User: The target is a cupin type-2 domain-containing protein from Chloroflexota.

Target sequence: MPTMQYVRREQSARARSESDIFIGQVSSQMLNANPQYRVSEVAFSAGGRTKWHTHTFHQVLVITEGRGVVATEDEERHVTPGDVLYIEPGTRHWHGAEPDAAMTHLSLNGEGETSW

Starting binder: QSRLDGVIDLYNRLAAKLKSPDPRERLDAATAILRYTVAQMDPDADDEEEEVIRSFARVFARRVAKLTQDPDPEVAAEARRRLAEAEAEIARRR

Predicted structure:
Amino acid sequence: MPTMQYVRREQSARARSESDIFIGQVSSQMLNANPQYRVSEVAFSAGGRTKWHTHTFHQVLVITEGRGVVATEDEERHVTPGDVLYIEPGTRHWHGAEPDAAMTHLSLNGEGETSW
Amino acid sequence: QSRLDGVIDLYNRLAAKLKSPDPRERLDAATAILRYTVAQMDPDADDEEEEVIRSFARVFARRVAKLTQDPDPEVAAEARRRLAEAEAEIARRR
Repeated sequence: MPTMQYVRREQSARARSESDIFIGQVSSQMLNANPQYRVSEVAFSAGGRTKWHTHTFHQVLVITEGRGVVATEDEERHVTPGDVLYIEPGTRHWHGAEPDAAMTHLSLNGEGETSW
Repeated sequence: QSRLDGVIDLYNRLAAKLKSPDPRERLDAATAILRYTVAQMDPDADDEEEEVIRSFARVFARRVAKLTQDPDPEVAAEARRRLAEAEAEIARRR
């Protein structure tokens, strides 16, 4: 039977990421396991960020803590908790924390691939 | 350990002092991060790591610059000296 999944976001459940897409210190926690609709929390230490990259899927970022930047080729937006960003497939972008603040966001990702 | 990891580790060690009510402690912490960060700049690099290092330098130079307006004239004068030193070194590494 279909059901509901429940997860409480916990700092202690985050694991340091070793992915080459990240610069600086980044950790994350998967919040569900459905590959068609993936939800995770990503925490950037000060100055941590992604490299420039693209996704084949739709992505929503929800800023939950700290101060950060989400940038496309055309815009660099400084973000704070409560900001929501929709990133269309194929959009070249990066995101992360400000140099003097950490930042945490949720990622809501469709199914597909990331290139960088 | 990458150049950026060193900058981030120093920031993390000094983060509480950046919020100190004592402007001398804030100046010393911001100056330490700024000096170390500028020393990590590489004029031959143009990758994302270098972009982040240069962003740290700009942010911490701005923090020192704010202290040039501190009501304590000794703090303000010292902030001006440290900022001028850092800006000269940044210019040398462009």

All structures and binding effects here are computed, so they are presumably reasonable guesses rather than measurements.

In binder helix 3, E51 forms a salt bridge with target R49, and F56 rests against target A46, G47 and P99. Do E51I and F56Y together make the binder stickier?

Model: No, it is predicted to be far less sticky, with no reliable placement on the target. Isoleucine cannot keep the salt bridge, and tyrosine's hydroxyl may crowd a close fit, but the effects cannot be separated. The starting binder remains the parent.

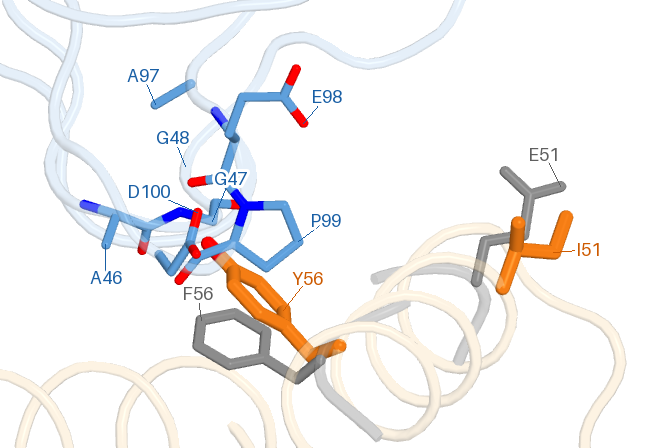
F56Y and E51I overlaid on the parent's pose near target A46, G47 and P99, with old side chains gray, new ones orange and target residues blue. Each close-up shows one of several predicted models, with close polar atoms joined by dashes; the discussion ignores those that don't recur across predictions.

User: Binder N12, in helix 1, only grazes target Q25. After N12L, does binding go down?

Model: Yes, predicted binding drops sharply, and the edit is discarded. The binder's position becomes uncertain, and so faint a contact hardly explains the loss.

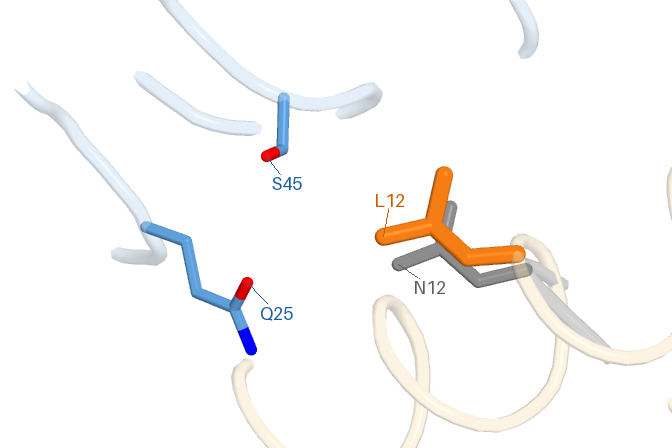
N12L beside target Q25 and S45.

User: Binder D5 brushes target G24 and Q25, while V52 sits against target G47 and R49. Would the binder bind better or worse after D5E and V52M?

Model: Much worse, according to the prediction, so the parent stays. No dependable complex emerges. Both edits lengthen a side chain, and either might overfill its space.

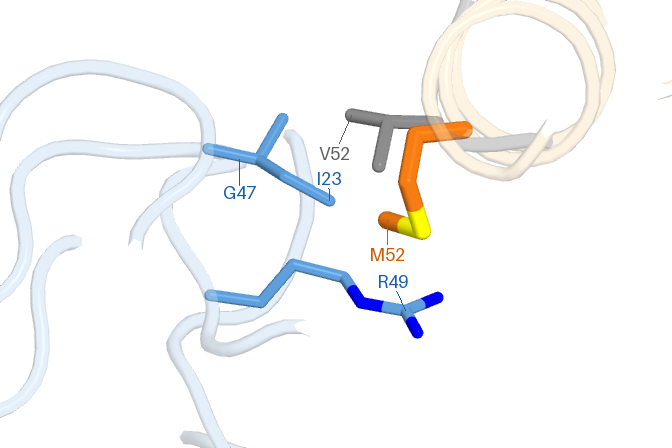
V52M overlaid on the parent's pose near target I23, G47 and R49.

User: Binder F60, in helix 3, leans on target D100. Explain whether F60R gains or loses affinity compared with the parent.

Model: It loses predicted affinity and is set aside. Arginine could in principle pair with aspartate, but no trustworthy pose supports that. A flat ring may suit this spot better than a flexible, charged chain.

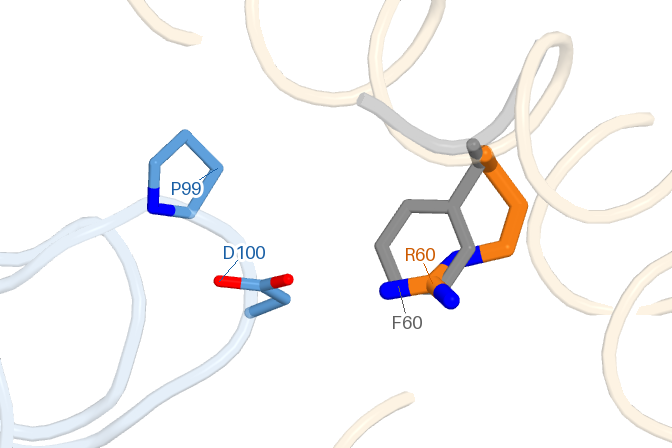
F60R beside target P99 and D100.

User: Binder E48, in helix 3, lies against target I23, R49, K51 and W52. Does E48S make the binder stickier?

Model: No, it is modelled as far less sticky and is not kept. Its docking is unclear. Serine probably lacks both the reach to cover this patch and the negative charge that complements target R49 and K51.

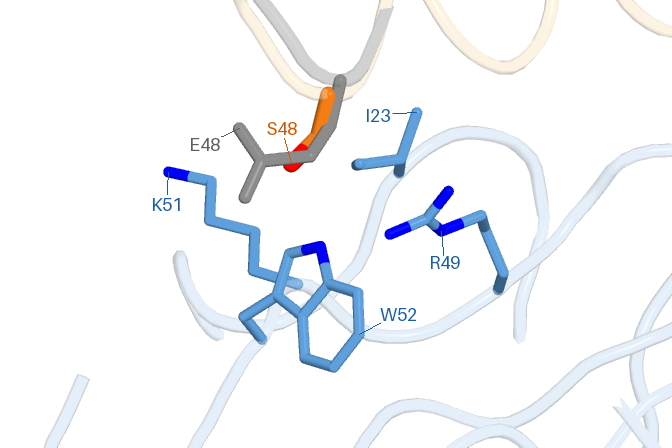
E48S beside target I23, R49, K51 and W52.

User: Binder F56 contacts target A46, G47 and P99. After F56W alone, does binding go down?

Model: Yes, steeply in the prediction, so phenylalanine stays. The variant finds no convincing pose. Alanine, glycine and proline offer a compact surface that likely fits a phenyl ring more closely than tryptophan's larger one.

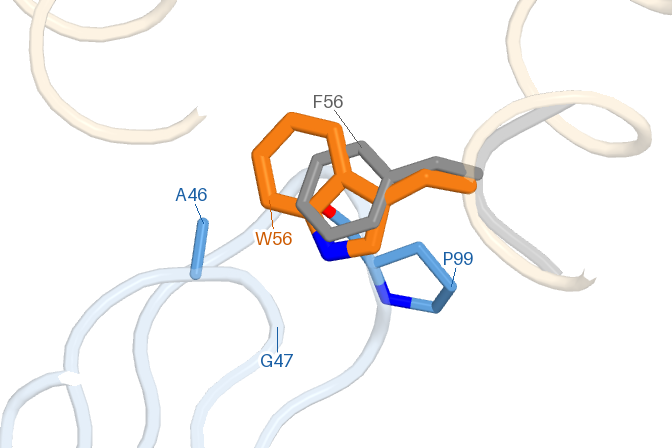
F56W beside target A46, G47 and P99.

User: In helix 1, binder D5 skims target G24 and Q25. Binder Y11 touches target A46 and D100 and hydrogen-bonds to the D100 backbone. Is binding better or worse after D5L and Y11G?

Model: Worse, as computed, and neither edit is kept. The placement is unreliable. Glycine removes the whole ring and tends to loosen helices, though losing the aspartate could also matter.

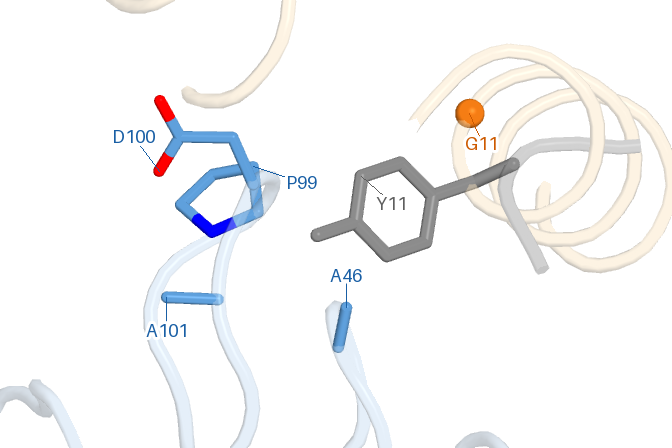
Y11G beside target A46, P99, D100 and A101.

User: Binder E48 meets target I23, R49, K51 and W52, and binder S55 just reaches target P99. Does the design with E48V and S55L gain or lose affinity?

Model: It loses a great deal of predicted affinity, and the parent stands. No clear binding mode appears. Valine, like serine, is short and uncharged, which may explain the loss, but leucine's share is unknown.

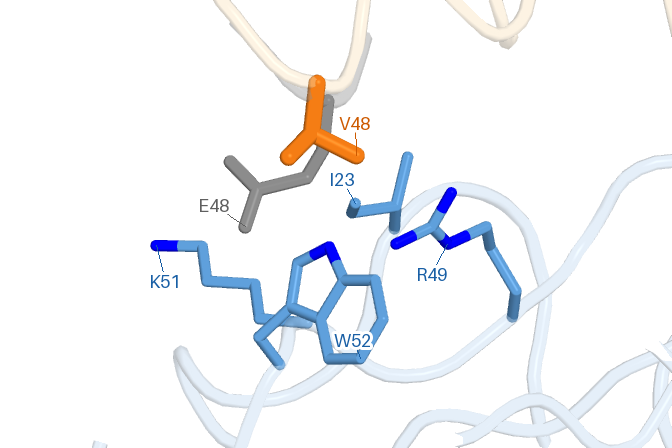
E48V overlaid on the parent's pose near target I23, R49, K51 and W52.

User: Binder L4, in helix 1, touches target I23, and binder F56 covers target A46, G47 and P99. Do L4F and F56K make the binder stickier?

Model: No, far less sticky by prediction, so both are dropped. The arrangement of the complex is in doubt. Lysine would bring a charge onto a largely nonpolar patch, although the added bulk at position 4 may contribute.

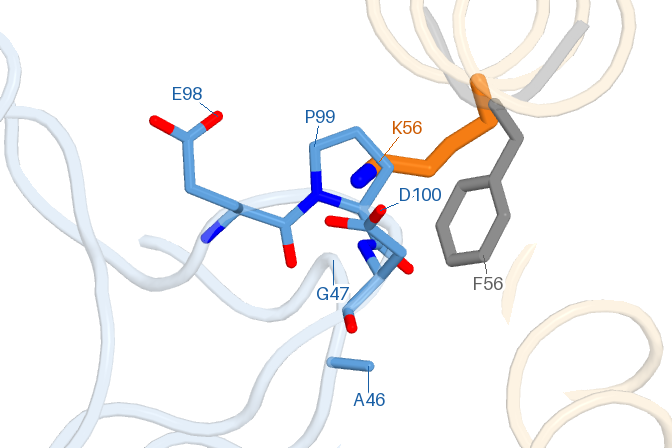
F56K overlaid on the parent's pose near target A46, G47 and P99.

User: Binder Y11 lies on target A46 and D100, with a hydrogen bond to the D100 backbone. After Y11N alone, does binding go down?

Model: Yes, modelled binding falls, and tyrosine is retained. The new contacts cannot be read reliably. Asparagine can form hydrogen bonds, but is probably too short to span the surface the ring covers.

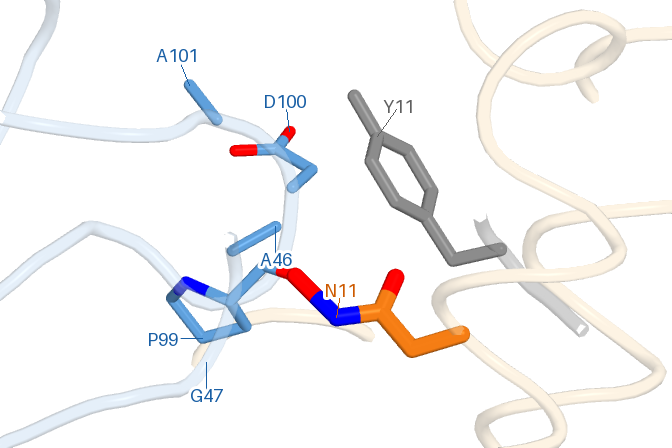
Y11N beside target A46, P99 and D100.

User: Binder E51 pairs with target R49, and binder V59, also in helix 3, sits against target P99 and D100. Would E51I with V59M bind better or worse?

Model: Far worse, the prediction suggests, leaving the parent unchanged. The binder has no settled position. Losing the salt bridge or crowding the target loop with methionine could each be responsible.

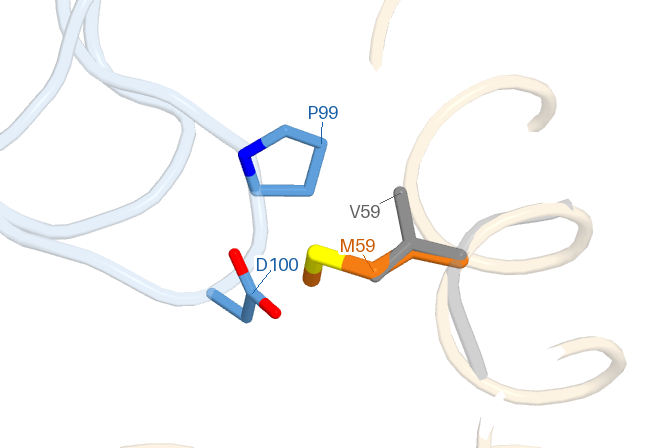
V59M overlaid on the parent's pose near target P99 and D100.

User: Take the same binder E51, paired with target R49, and F56, against target A46, G47 and P99. Does combining E51D and F56W gain or lose affinity?

Model: Computed affinity falls heavily, with no credible pose, and the pair is rejected. F56W alone already causes a large loss, so this says little about whether the shorter aspartate could serve at 51.

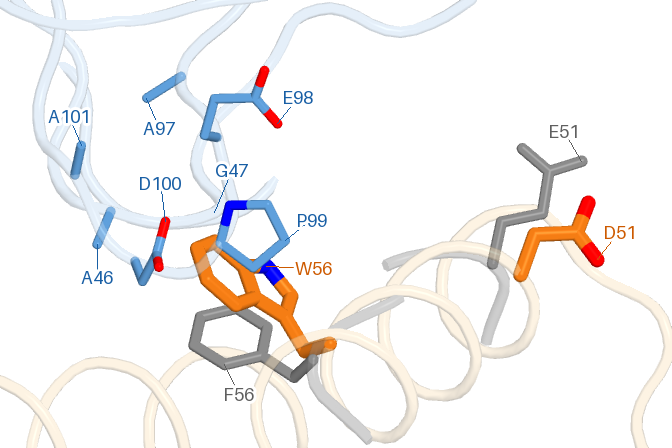
F56W and E51D overlaid on the parent's pose near target A46, G47 and P99.

User: Binder V52 nestles against target G47 and R49. Does V52D make the binder stickier?

Model: No, it is expected to be much less sticky, so valine stays. The docking is uncertain. Despite the nearby arginine, this spot probably needs compact nonpolar contact, and burying a carboxylate against glycine would be costly.

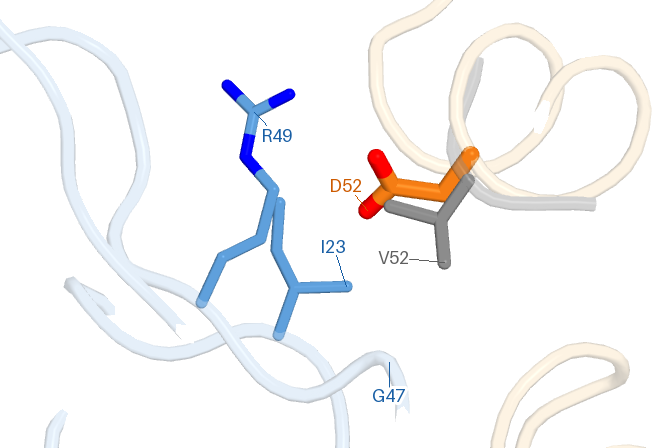
V52D overlaid on the parent's pose near target I23, G47 and R49.

User: Binder F60 rests on target D100. After F60Y, does binding go down?

Model: No, predicted binding goes up instead, and this design becomes the parent. Y60 touches target P99 as well as D100 and hydrogen-bonds to the P99 backbone. Unlike arginine, tyrosine preserves the ring, and its hydroxyl likely helps by satisfying an exposed backbone carbonyl.

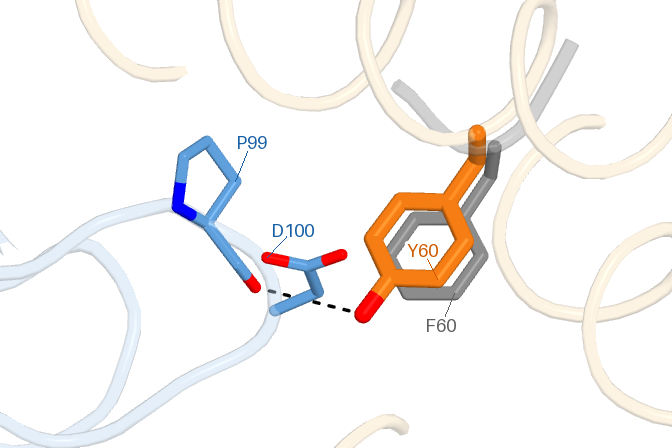
F60Y beside target P99 and D100.

User: In this parent, binder I8 in helix 1 touches target Q25. Would the binder bind better or worse after I8Q?

Model: Better, as modelled, so I8Q joins F60Y in the parent. Q8 lies against target G24 and Q25 and hydrogen-bonds to the backbones of Q25 and A46. Binder E48 also gains a salt bridge with target R49. Glutamine's amide can both donate and accept hydrogen bonds, which probably lets it link these target segments as isoleucine cannot.

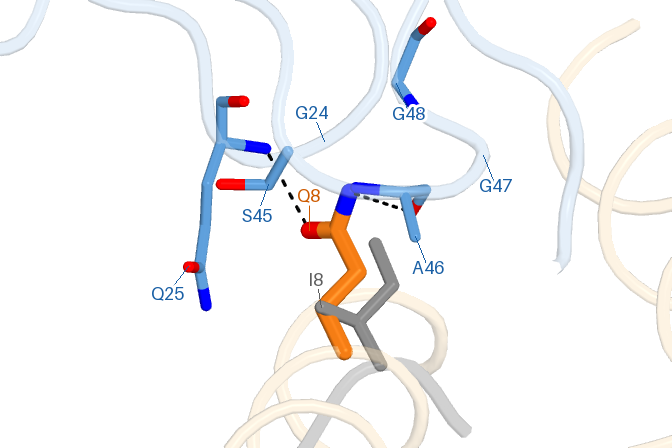
I8Q beside target G24, Q25 and A46.

User: Binder Q8 now bonds to the backbones of target Q25 and A46, while F56 lies on target A46, G47 and P99. Does Q8I with F56Q gain or lose affinity?

Model: It loses much of its predicted affinity and is not adopted. No firm pose remains. Reverting position 8 gives up the amide behind the last gain, and glutamine at 56 likely replaces the ring poorly, but their shares are unresolved.

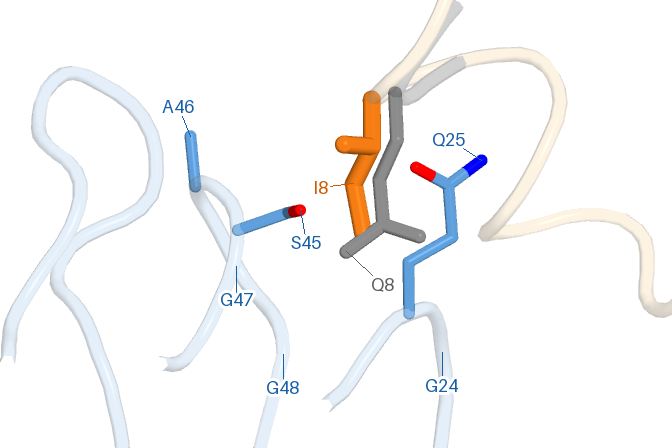
Q8I overlaid on the parent's pose near target G24, Q25 and A46.

User: Binder L4 contacts target I23 and G24, and Q8 touches target G24 and Q25 while bonding to the Q25 and A46 backbones. Do L4F and Q8L make the binder stickier?

Model: No, far less sticky in the prediction, so the parent holds. F4 meets target G24 and G47, while L8 meets target Q25 and S45 without the backbone bonds. Binder D5 loses its salt bridge with target R16, D9 its hydrogen bond to target Q25, and E48 its contact with target I23. Together, the edits seem to disrupt the polar network around helix 1.

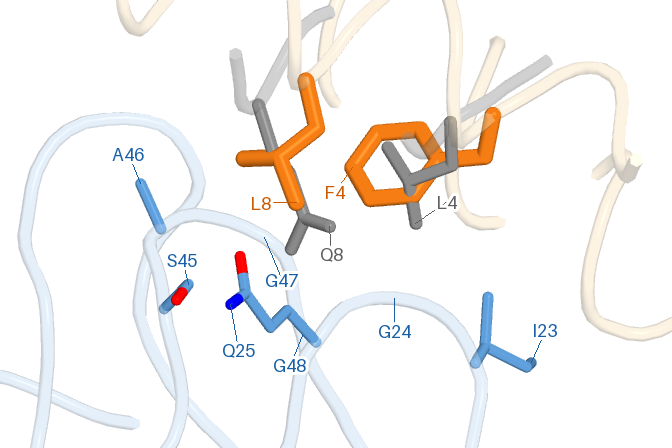
Q8L and L4F beside target I23, G24, Q25, S45 and G47.

User: Binder K19, in helix 1, has no lasting target contact, and S55, in helix 3, only brushes target P99. After K19E and S55W, does binding go down?

Model: No, computed binding rises, and both edits enter the parent. E19 still makes no steady contact, while W55 spreads across target V69, W94, E98 and P99. Binder Y60 gains contact with target P99, and binder R63 with target D100. Meanwhile, binder Y11 loses its bond to the target D100 backbone, and binder E48 loses its salt bridge with target R49 and a bond to the target W52 backbone. The large ring plausibly covers nonpolar surface that serine leaves bare, though neither edit is tested alone.

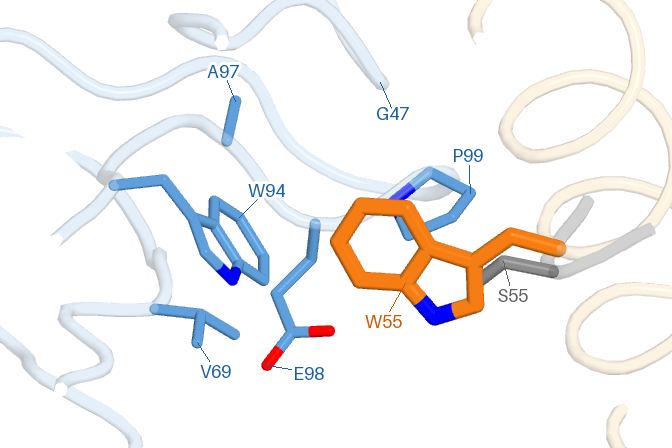
S55W beside target V69, W94, E98 and P99.

User: Binder Y11 still touches target A46 and D100. Would the binder bind better or worse after Y11V?

Model: Worse, by prediction, so the edit is left out. V11 keeps only the contact with target D100, and the pose shifts. Binder Q8 gains a bond to the target P99 backbone, L18 reaches target D100, and E51 bonds to target W52. However, binder L4 leaves target I23 and G24, and D5 loses its salt bridge with target R16. As with glycine and asparagine, a smaller residue seems unable to replace the ring.

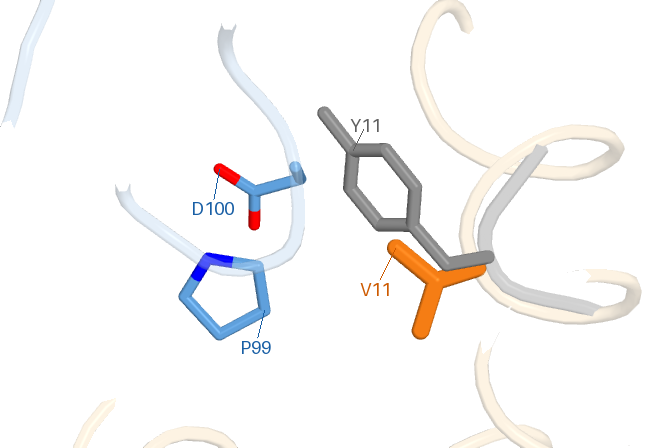
Y11V beside target P99 and D100, with the old binder overlaid on the new pose.

User: Which design is best overall?

Model: The one carrying I8Q, K19E, S55W and F60Y. It is predicted to bind far better than the starting binder, with a confidently modelled interface.

Final binder: QSRLDGVQDLYNRLAAKLESPDPRERLDAATAILRYTVAQMDPDADDEEEEVIRWFARVYARRVAKLTQDPDPEVAAEARRRLAEAEAEIARRR

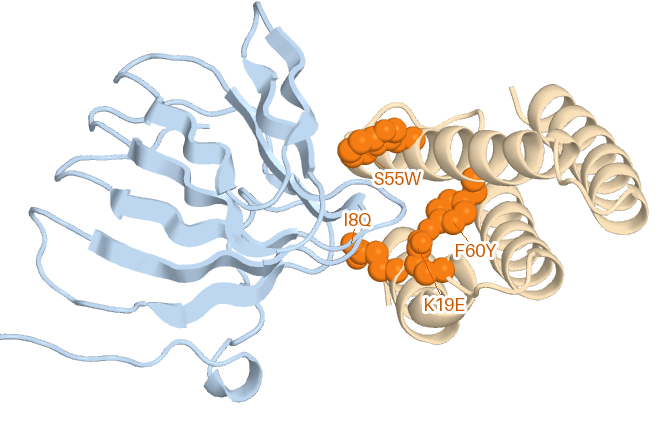
The whole final complex, with the target pale blue, the binder pale orange and side chains that differ from the start as orange spheres.

User: What does this target want from a binder?

Model: The predictions favor nonpolar contact combined with hydrogen bonds to exposed target backbone. On binder helix 1, that means glutamine at 8 for the backbones of target Q25 and A46, and tyrosine at 11 against target A46 and D100. Binder L4 covers target I23 and G24, D5 pairs with target R16, and both D5 and D9 bond to target Q25.

On binder helix 3, they favor long, acidic E48 near target I23 and K51, compact V52 against target G47 and R49, and phenylalanine at 56 on target A46, G47 and P99. Tryptophan at 55 reaches target V69 and W94, though its benefit is seen only alongside K19E. Binder V59, Y60 and R63 line the target's P99–D100 loop, where Y60 bonds to the backbone and R63 pairs with D100, despite lying near the like-charged target R67.

They argue against shrinking binder 11 or 48, enlarging 56, and placing leucine at 12, aspartate at 52 or arginine at 60. A nearby opposite charge is not enough reason to add a charged side chain. Edits at binder 4, 5, 51 and 59 appear only in pairs, so their individual preferences remain less certain.